User: The target is a PTS EIIA type-2 domain-containing protein from Chromatiales.

Target sequence: MNIAELFPLQHILIDEVYQSRKRVLEVLAGLLADDQLGGQSATHIYEILIERERLGCTAIGHGIAIPHGRDSETLRPRGALIRLTEGIDFGASDNEPVNLIIGFIVPEECPEAHLMVLGSLAEHLSSPDDRDAIMQAQSPERVRNLLIEWLHDPPAADAE

Starting minibinder: GPEERIRRILERAAREDRTARSFVRAVRELRKIARRFGITFRDIAAIYDRLPSRHRIAGGLLLAGVELLDR

This is the structural model for those sequences.
Amino acid sequence: MNIAELFPLQHILIDEVYQSRKRVLEVLAGLLADDQLGGQSATHIYEILIERERLGCTAIGHGIAIPHGRDSETLRPRGALIRLTEGIDFGASDNEPVNLIIGFIVPEECPEAHLMVLGSLAEHLSSPDDRDAIMQAQSPERVRNLLIEWLHDPPAADAE
Amino acid sequence: GPEERIRRILERAAREDRTARSFVRAVRELRKIARRFGITFRDIAAIYDRLPSRHRIAGGLLLAGVELLDR
């Protein structure tokens, strides 16, 4: 999987101000929309994301949410990142506002290679220094470069 | 029981120095337990929702991996 294609620069928005989870999911769906199947709409992707949120909030702590879903008409995985200046109520069980949203839409038949990307993301988002780096980045280009670096990390130590 | 095994896997995912390969193994282990004992995604999500904050990032991405990988 090519990480630069998973997170194109135009799918990275920083310093955004939105008032609600609904508005954030609408914007996220617009970024994630895949036109390869005849212009499949942001409305369709939004419905996938909101249906997933209804099963249980995708906030994962530390102000981070990971809205996601599967789409039968998507040909390859798509990611997007939205960073907000102020956190919003995402319905998180810990009642913490969310200010970093990392969203994904994947095909129905999703190869295991996508799990390596999720694993690298889990590793880096669990690091306070790496969370601070994303939150302090001054441009979408810097955010994208961090994501590319994180998700292509060479093995530093063996998994034992 | 199987719910306790699921909780331990989710908690292990939050340990420092975990790699992407060990993450993939954890996703596969969770799915195997769920199939074997008839545990639904909603059941795993309920266990996840009760985790302490230090485990929630890695656990949340494991939950997403379980959901996104398999039909």

All structures and binding effects here are predicted and may be mistaken.

True or false: the binder with Gly60 to Phe is predicted to bind about as well as the starting design, our parent.

Reply: False; it is predicted to bind worse. Gly60 only grazes target Ile60 and Ile66. The ring packs against both, plus Thr58 and His68, but binder Ile57 loses its backbone hydrogen bond to target Ile60. The bulk may push the chains apart.

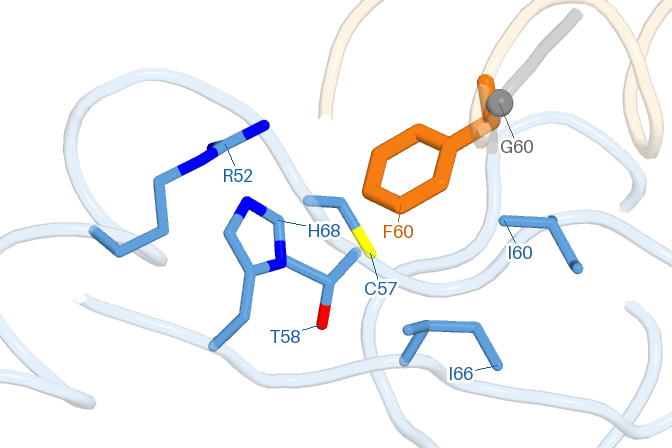
Gly60 to Phe near target Thr58, Ile60, Ile66 and His68, with the old residue gray, the new orange and the target blue. Throughout, dashed lines are the polar contacts of just the one model drawn; the text goes by what most predictions agree on, which may be fewer bonds.

User: Would Tyr48 to Gly, Asp49 to Asn, Ala64 to Leu and Gly65 to Glu tighten or loosen the predicted grip?

Reply: Loosen it greatly. Leu64 gains contacts, but Glu65 puts a charge against target Leu115 and Leu118, and binder Ile57 loses its backbone hydrogen bond. Burying that charge could be costly, though no mutation is isolated.

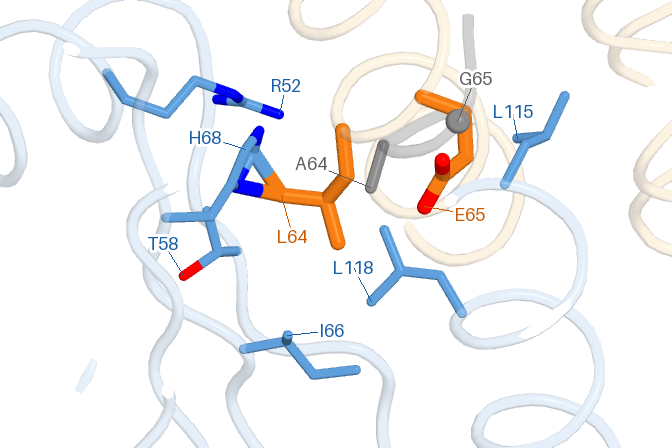
Ala64 to Leu and Gly65 to Glu near target Arg52, His68, Leu115 and Leu118.

User: If the binder carried Arg21 to Gln, Ile57 to His, Ala64 to Gly and Arg71 to Tyr, would predicted binding strengthen?

Reply: No, it would weaken. Ile57 nestles against target Ile60, His62, Leu125 and Ser126, whereas the more polar histidine makes only glancing contact. The other three positions also lose packing, so the cause may be shared.

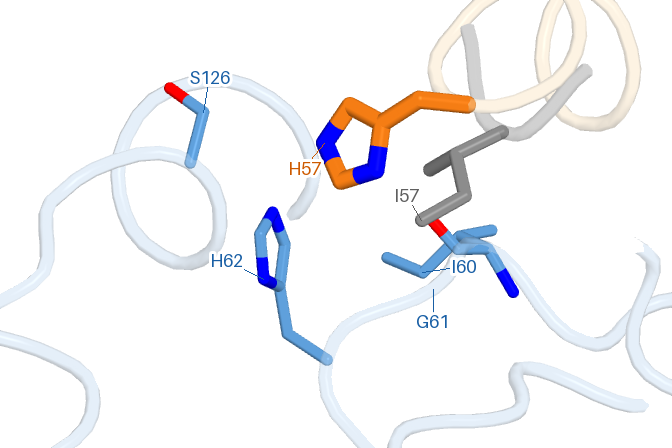
Ile57 to His near target Ile60, His62 and Ser126, with the old binder laid onto the new pose.

User: Tag the prediction for Ala45 to Gln: better, worse or tie.

Reply: Better. Alanine has no lasting target contact, while glutamine hydrogen-bonds to target Arg52 and packs on Leu55 and Gly56. Its reach and polar tip apparently outweigh binder Glu67 losing its salt bridge to Arg52. This candidate becomes the parent.

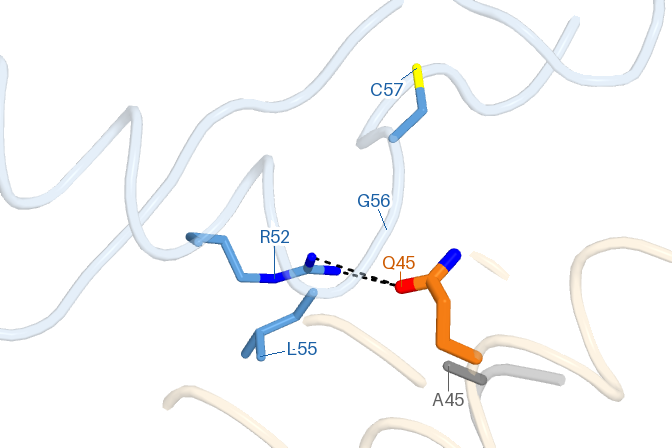
Ala45 to Gln near target Arg52, Leu55 and Gly56.

User: True or false: Leu63 to Gly leaves predicted binding about equal.

Reply: False; it is far worse. Leu63 only brushes target Arg52, yet without it binder Gln45 loses its hold on Arg52 and Leu55. Glycine may destabilize the fourth helix or remove support for neighboring side chains.

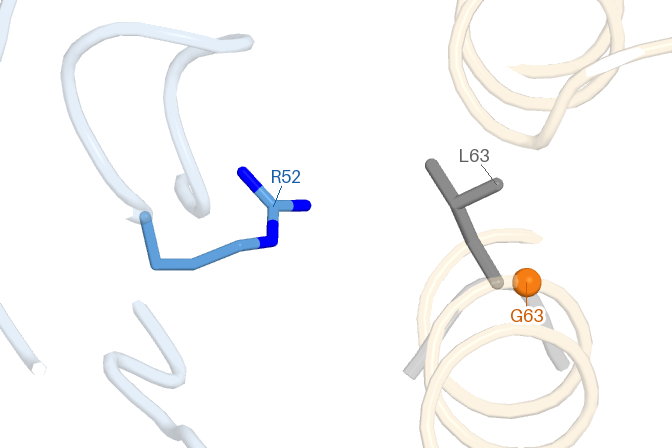
Leu63 to Gly near target Arg52.

User: Would Arg56 to Lys tighten or loosen the modelled grip?

Reply: Neither, likely. Both long, positive side chains hydrogen-bond to target Ser93, so they seem interchangeable here. The parent keeps arginine.

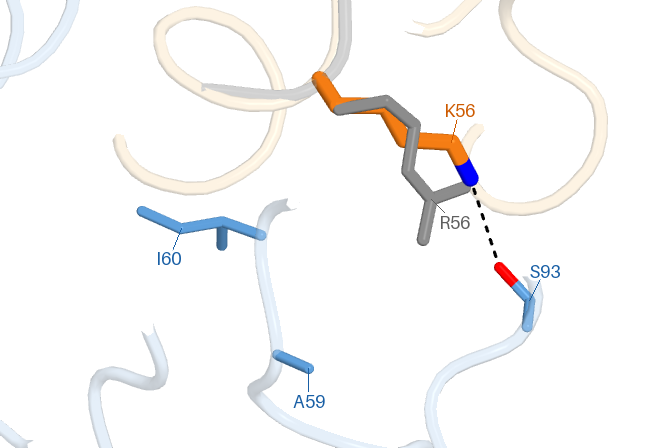
Arg56 to Lys near target Ile60 and Ser93.

User: With Arg71 to Gln, would predicted binding get stronger?

Reply: No, weaker. The binder's terminal arginine sits near target Arg70, and glutamine removes that like-charge pairing while only skimming Arg70 and Glu108. Relieving repulsion would normally help, so the contacts don't explain this result.

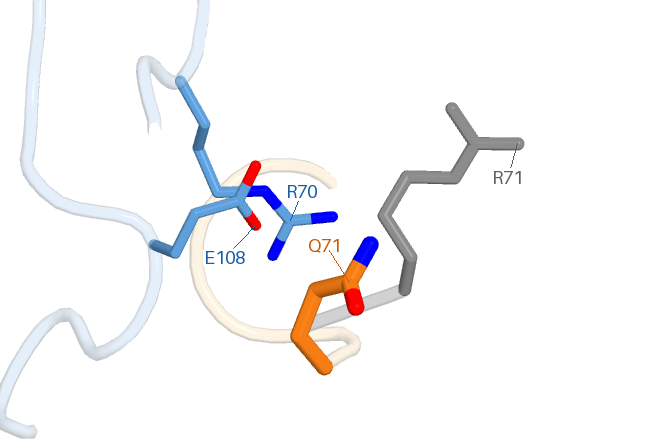
Arg71 to Gln near target Arg70 and Glu108.

User: Is Leu68 to Ala predicted to be better, worse or a tie?

Reply: Better. Leucine, near the end of the fourth helix, packs on target His68, Gly69 and Val106, while alanine rests on Cys110 instead. Leucine may fit awkwardly despite touching more. The parent now carries Gln45 and Ala68.

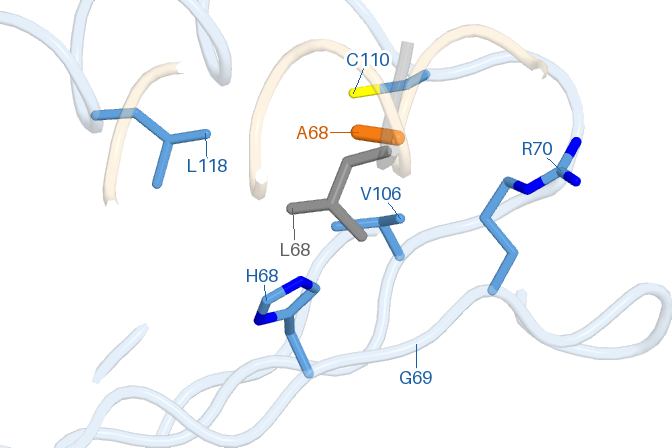
Leu68 to Ala near target His68, Gly69, Val106 and Cys110.

User: True or false: the Leu10 to Met candidate and the parent are expected to bind about equally.

Reply: True. Position 10, in the first helix, stays clear of the target with either hydrophobic side chain. Leucine remains.

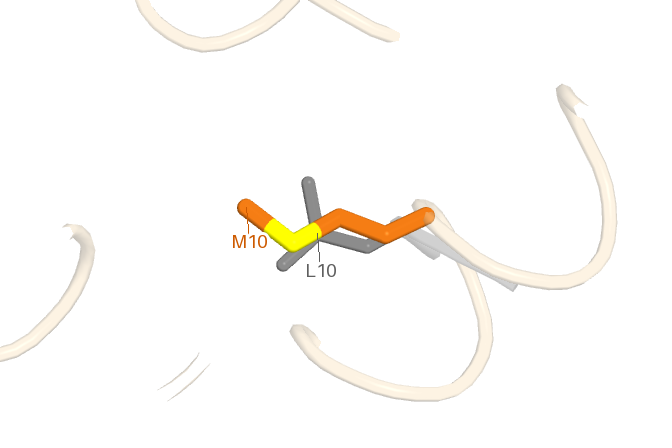
Leu10 to Met, with no target residue close enough to draw.

User: Would Phe23 to Leu, Arg42 to Asp, Arg56 to Ile and Asp70 to Gln tighten or loosen the predicted grip?

Reply: Loosen it sharply, and the binder cannot be placed reliably. In the parent, Phe23 lies on target Leu118 and Gly119, Arg42 on Leu55, and Arg56 hydrogen-bonds to Ser93. Several footholds change at once, and the new contacts are unknown.

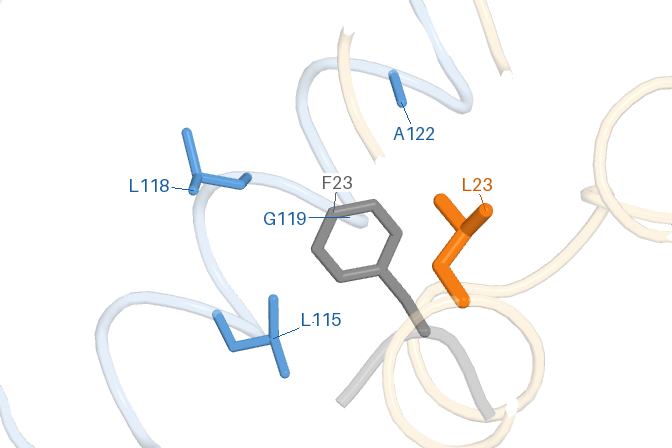
Phe23 to Leu near target Leu115, Leu118, Gly119 and Ala122.

User: If the binder carried Gly65 to Trp, would modelled binding strengthen?

Reply: No, it would weaken greatly. Glycine sits lightly against target Leu115 and Leu118. Tryptophan packs on both, plus Cys110 and His114, but binder Val24, Arg56 and Leu61 each lose a contact. As with the earlier glutamate, there may be too little room.

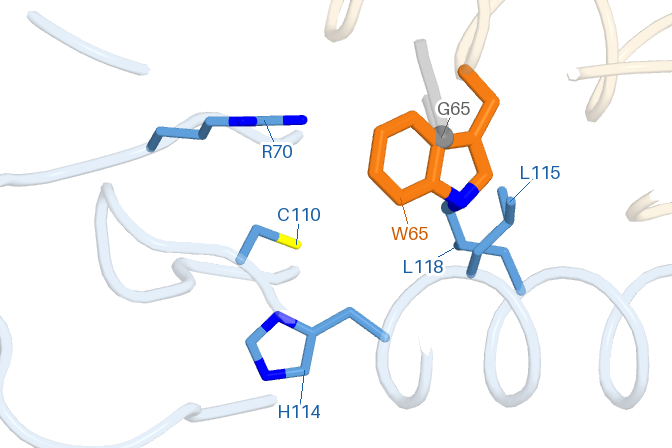
Gly65 to Trp near target Cys110, His114, Leu115 and Leu118.

User: Tag the prediction for Ala68 to Glu.

Reply: Tie. Glutamate trades packing on target Cys110 for packing on Arg70, a plausible neighbor for an acid. Small size is therefore not the only option here, though the parent keeps alanine.

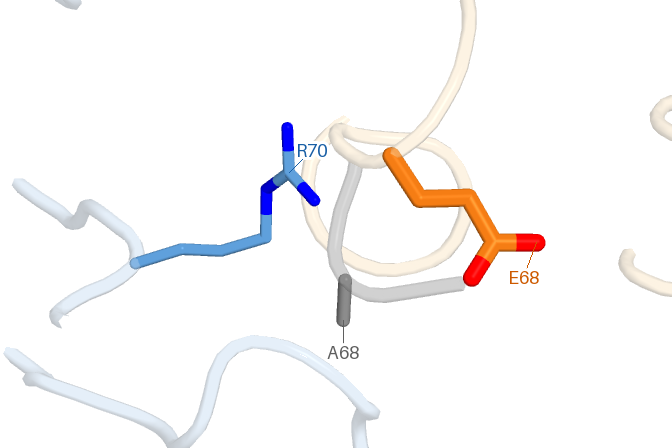
Ala68 to Glu near target Arg70, with the old binder laid onto the new pose.

User: True or false: Arg28 to Tyr, Ile57 to Val, Leu63 to Gln and Glu67 to Thr together leave predicted binding about equal.

Reply: False; it is far worse. Val57 no longer packs on target His62 or Ser126, Thr67 gives up glutamate's salt bridge to Arg70, and Tyr28 trades a salt bridge with Glu112 for packing on Leu115. Shortening residues 57 and 67 may matter, but neither is tested alone.

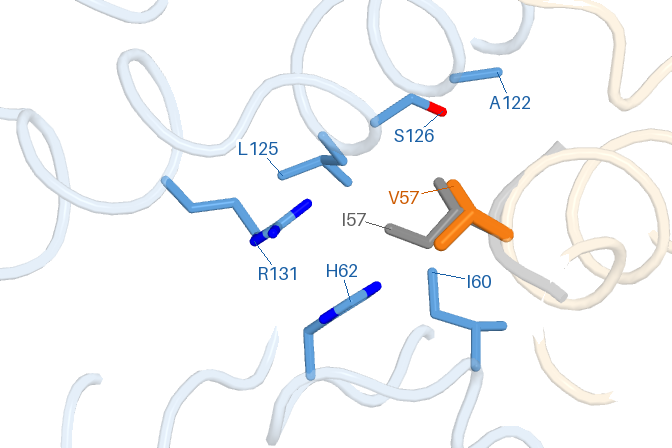
Ile57 to Val near target Ile60, His62, Leu125 and Ser126.

User: Would Phe23 to Leu, Ile47 to Leu, Gly60 to Ile and Ala68 to Met tighten or loosen the computed grip?

Reply: Loosen it greatly, and the pose shifts. Met68 reaches target Phe104 and Val106, but Leu23 loses the ring's packing on Leu118 and Gly119. Binder Ile60 also adds bulk where phenylalanine fared poorly. Any of these could contribute.

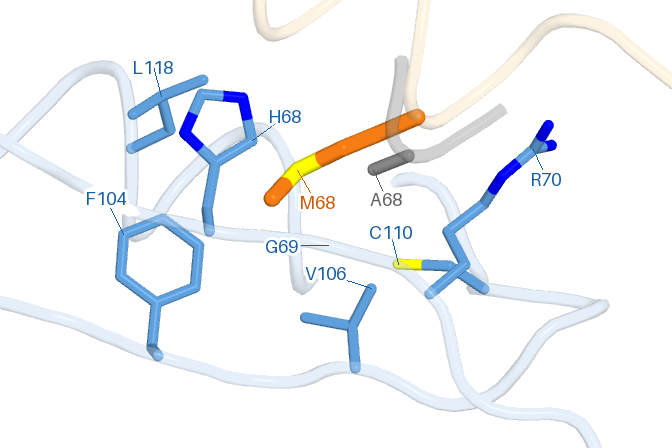
Ala68 to Met near target Arg70, Phe104, Val106 and Cys110.

User: With Ala20 to Pro, Arg28 to Tyr, Phe41 to Pro and Arg56 to Lys, would predicted binding get stronger?

Reply: Yes, it would. Pro20 keeps the contact with target Met116, Tyr28 leaves Glu112 for Leu115, and Pro41 keeps Leu55 but releases Arg52. Lys56 only grazes Ser93, while binder Glu67 regains its bonds to target Arg52 and His68. The prolines may stiffen the binder near its helix starts, but credit belongs to the set. All four enter the parent.

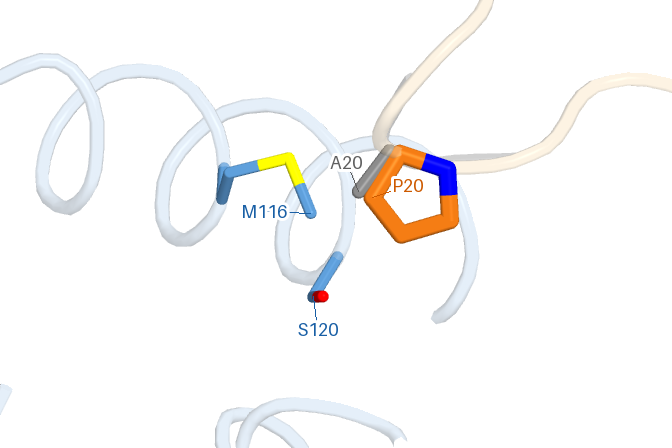
Ala20 to Pro near target Met116 and Ser120.

User: Better, worse or tie: what is predicted for Thr19 to Ser?

Reply: Tie. Neither small hydroxyl side chain in this binder loop holds a contact with the target. Threonine stays.

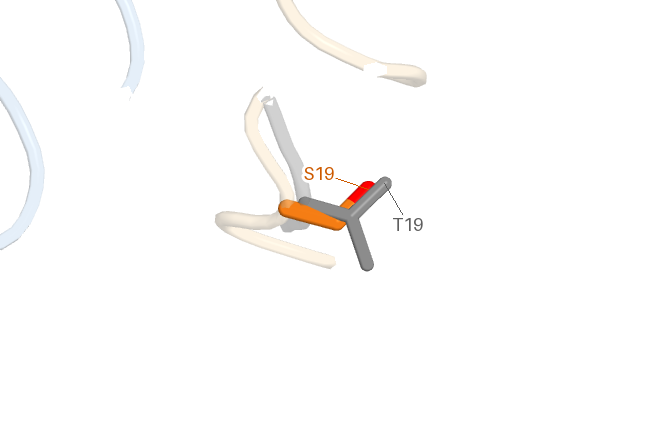
Thr19 to Ser, with no target residue close enough to draw.

User: True or false: Gln45 to Ser leaves expected binding about equal.

Reply: False; it is worse. Serine loses the hydrogen bond to target Arg52 and scarcely meets Leu55 and Gly56. Like the original alanine, it seems too short, so polarity alone is not enough.

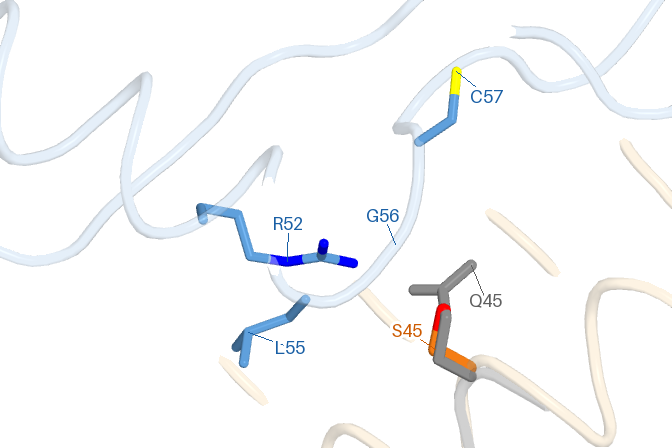
Gln45 to Ser near target Arg52, Leu55 and Gly56.

User: Would Arg18 to Met, Arg21 to Met, Val24 to Trp and Lys56 to Leu tighten or loosen the predicted grip?

Reply: Loosen it considerably. Met21 still packs on target Met116 and Leu56 gains contacts, but Trp24 loses valine's contact with Glu112, and binder Gln45 slips off Leu55. Tryptophan may be too bulky, though removing three positive charges could also matter.

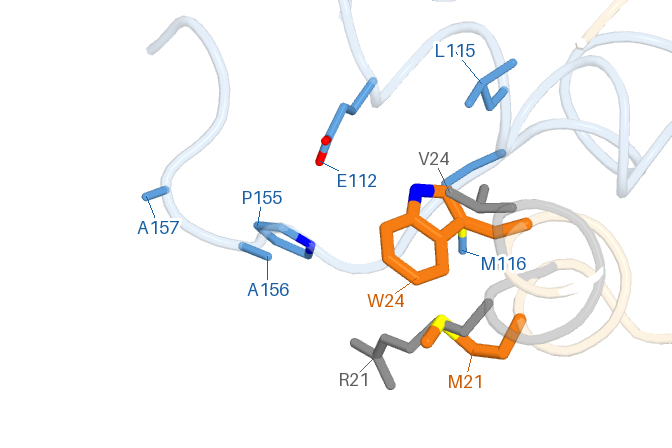
Val24 to Trp and Arg21 to Met near target Glu112, Leu115 and Met116.

User: Which design is best overall?

Reply: The parent carrying Pro20, Tyr28, Pro41, Gln45, Lys56 and Ala68. It is predicted to bind far better than the start, with a confidently modelled interface.

Final sequence: GPEERIRRILERAAREDRTPRSFVRAVYELRKIARRFGITPRDIQAIYDRLPSRHKIAGGLLLAGVEALDR

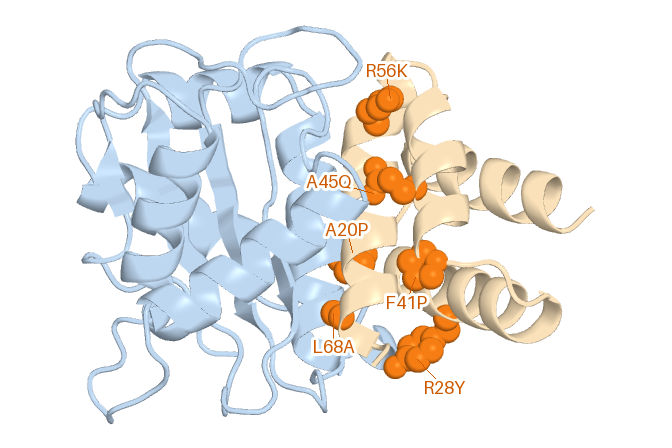
The final complex, with the target pale blue, the binder pale orange and side chains that differ from the start as orange spheres.

User: What does this target want from a binder?

Reply: The predictions favor hydrophobic packing along the target surface from Leu115 to Leu125, supplied by binder Pro20, Phe23, Val24, Val27, Tyr28, Ile57, Leu61 and Leu69, with Ile57 also reaching target Ile60 and His62. Around target Arg52, they favor long polar side chains: Gln45 for a hydrogen bond and Glu67 for a salt bridge. Support is most direct for Gln45, since the others change only in groups or not at all.

They also favor keeping binder Leu63 and Arg71, alanine or glutamate over leucine at 68, and arginine or lysine at 56. They disfavor short side chains at 45 and bulk in place of Gly60 or Gly65, where new contacts come at the expense of existing ones.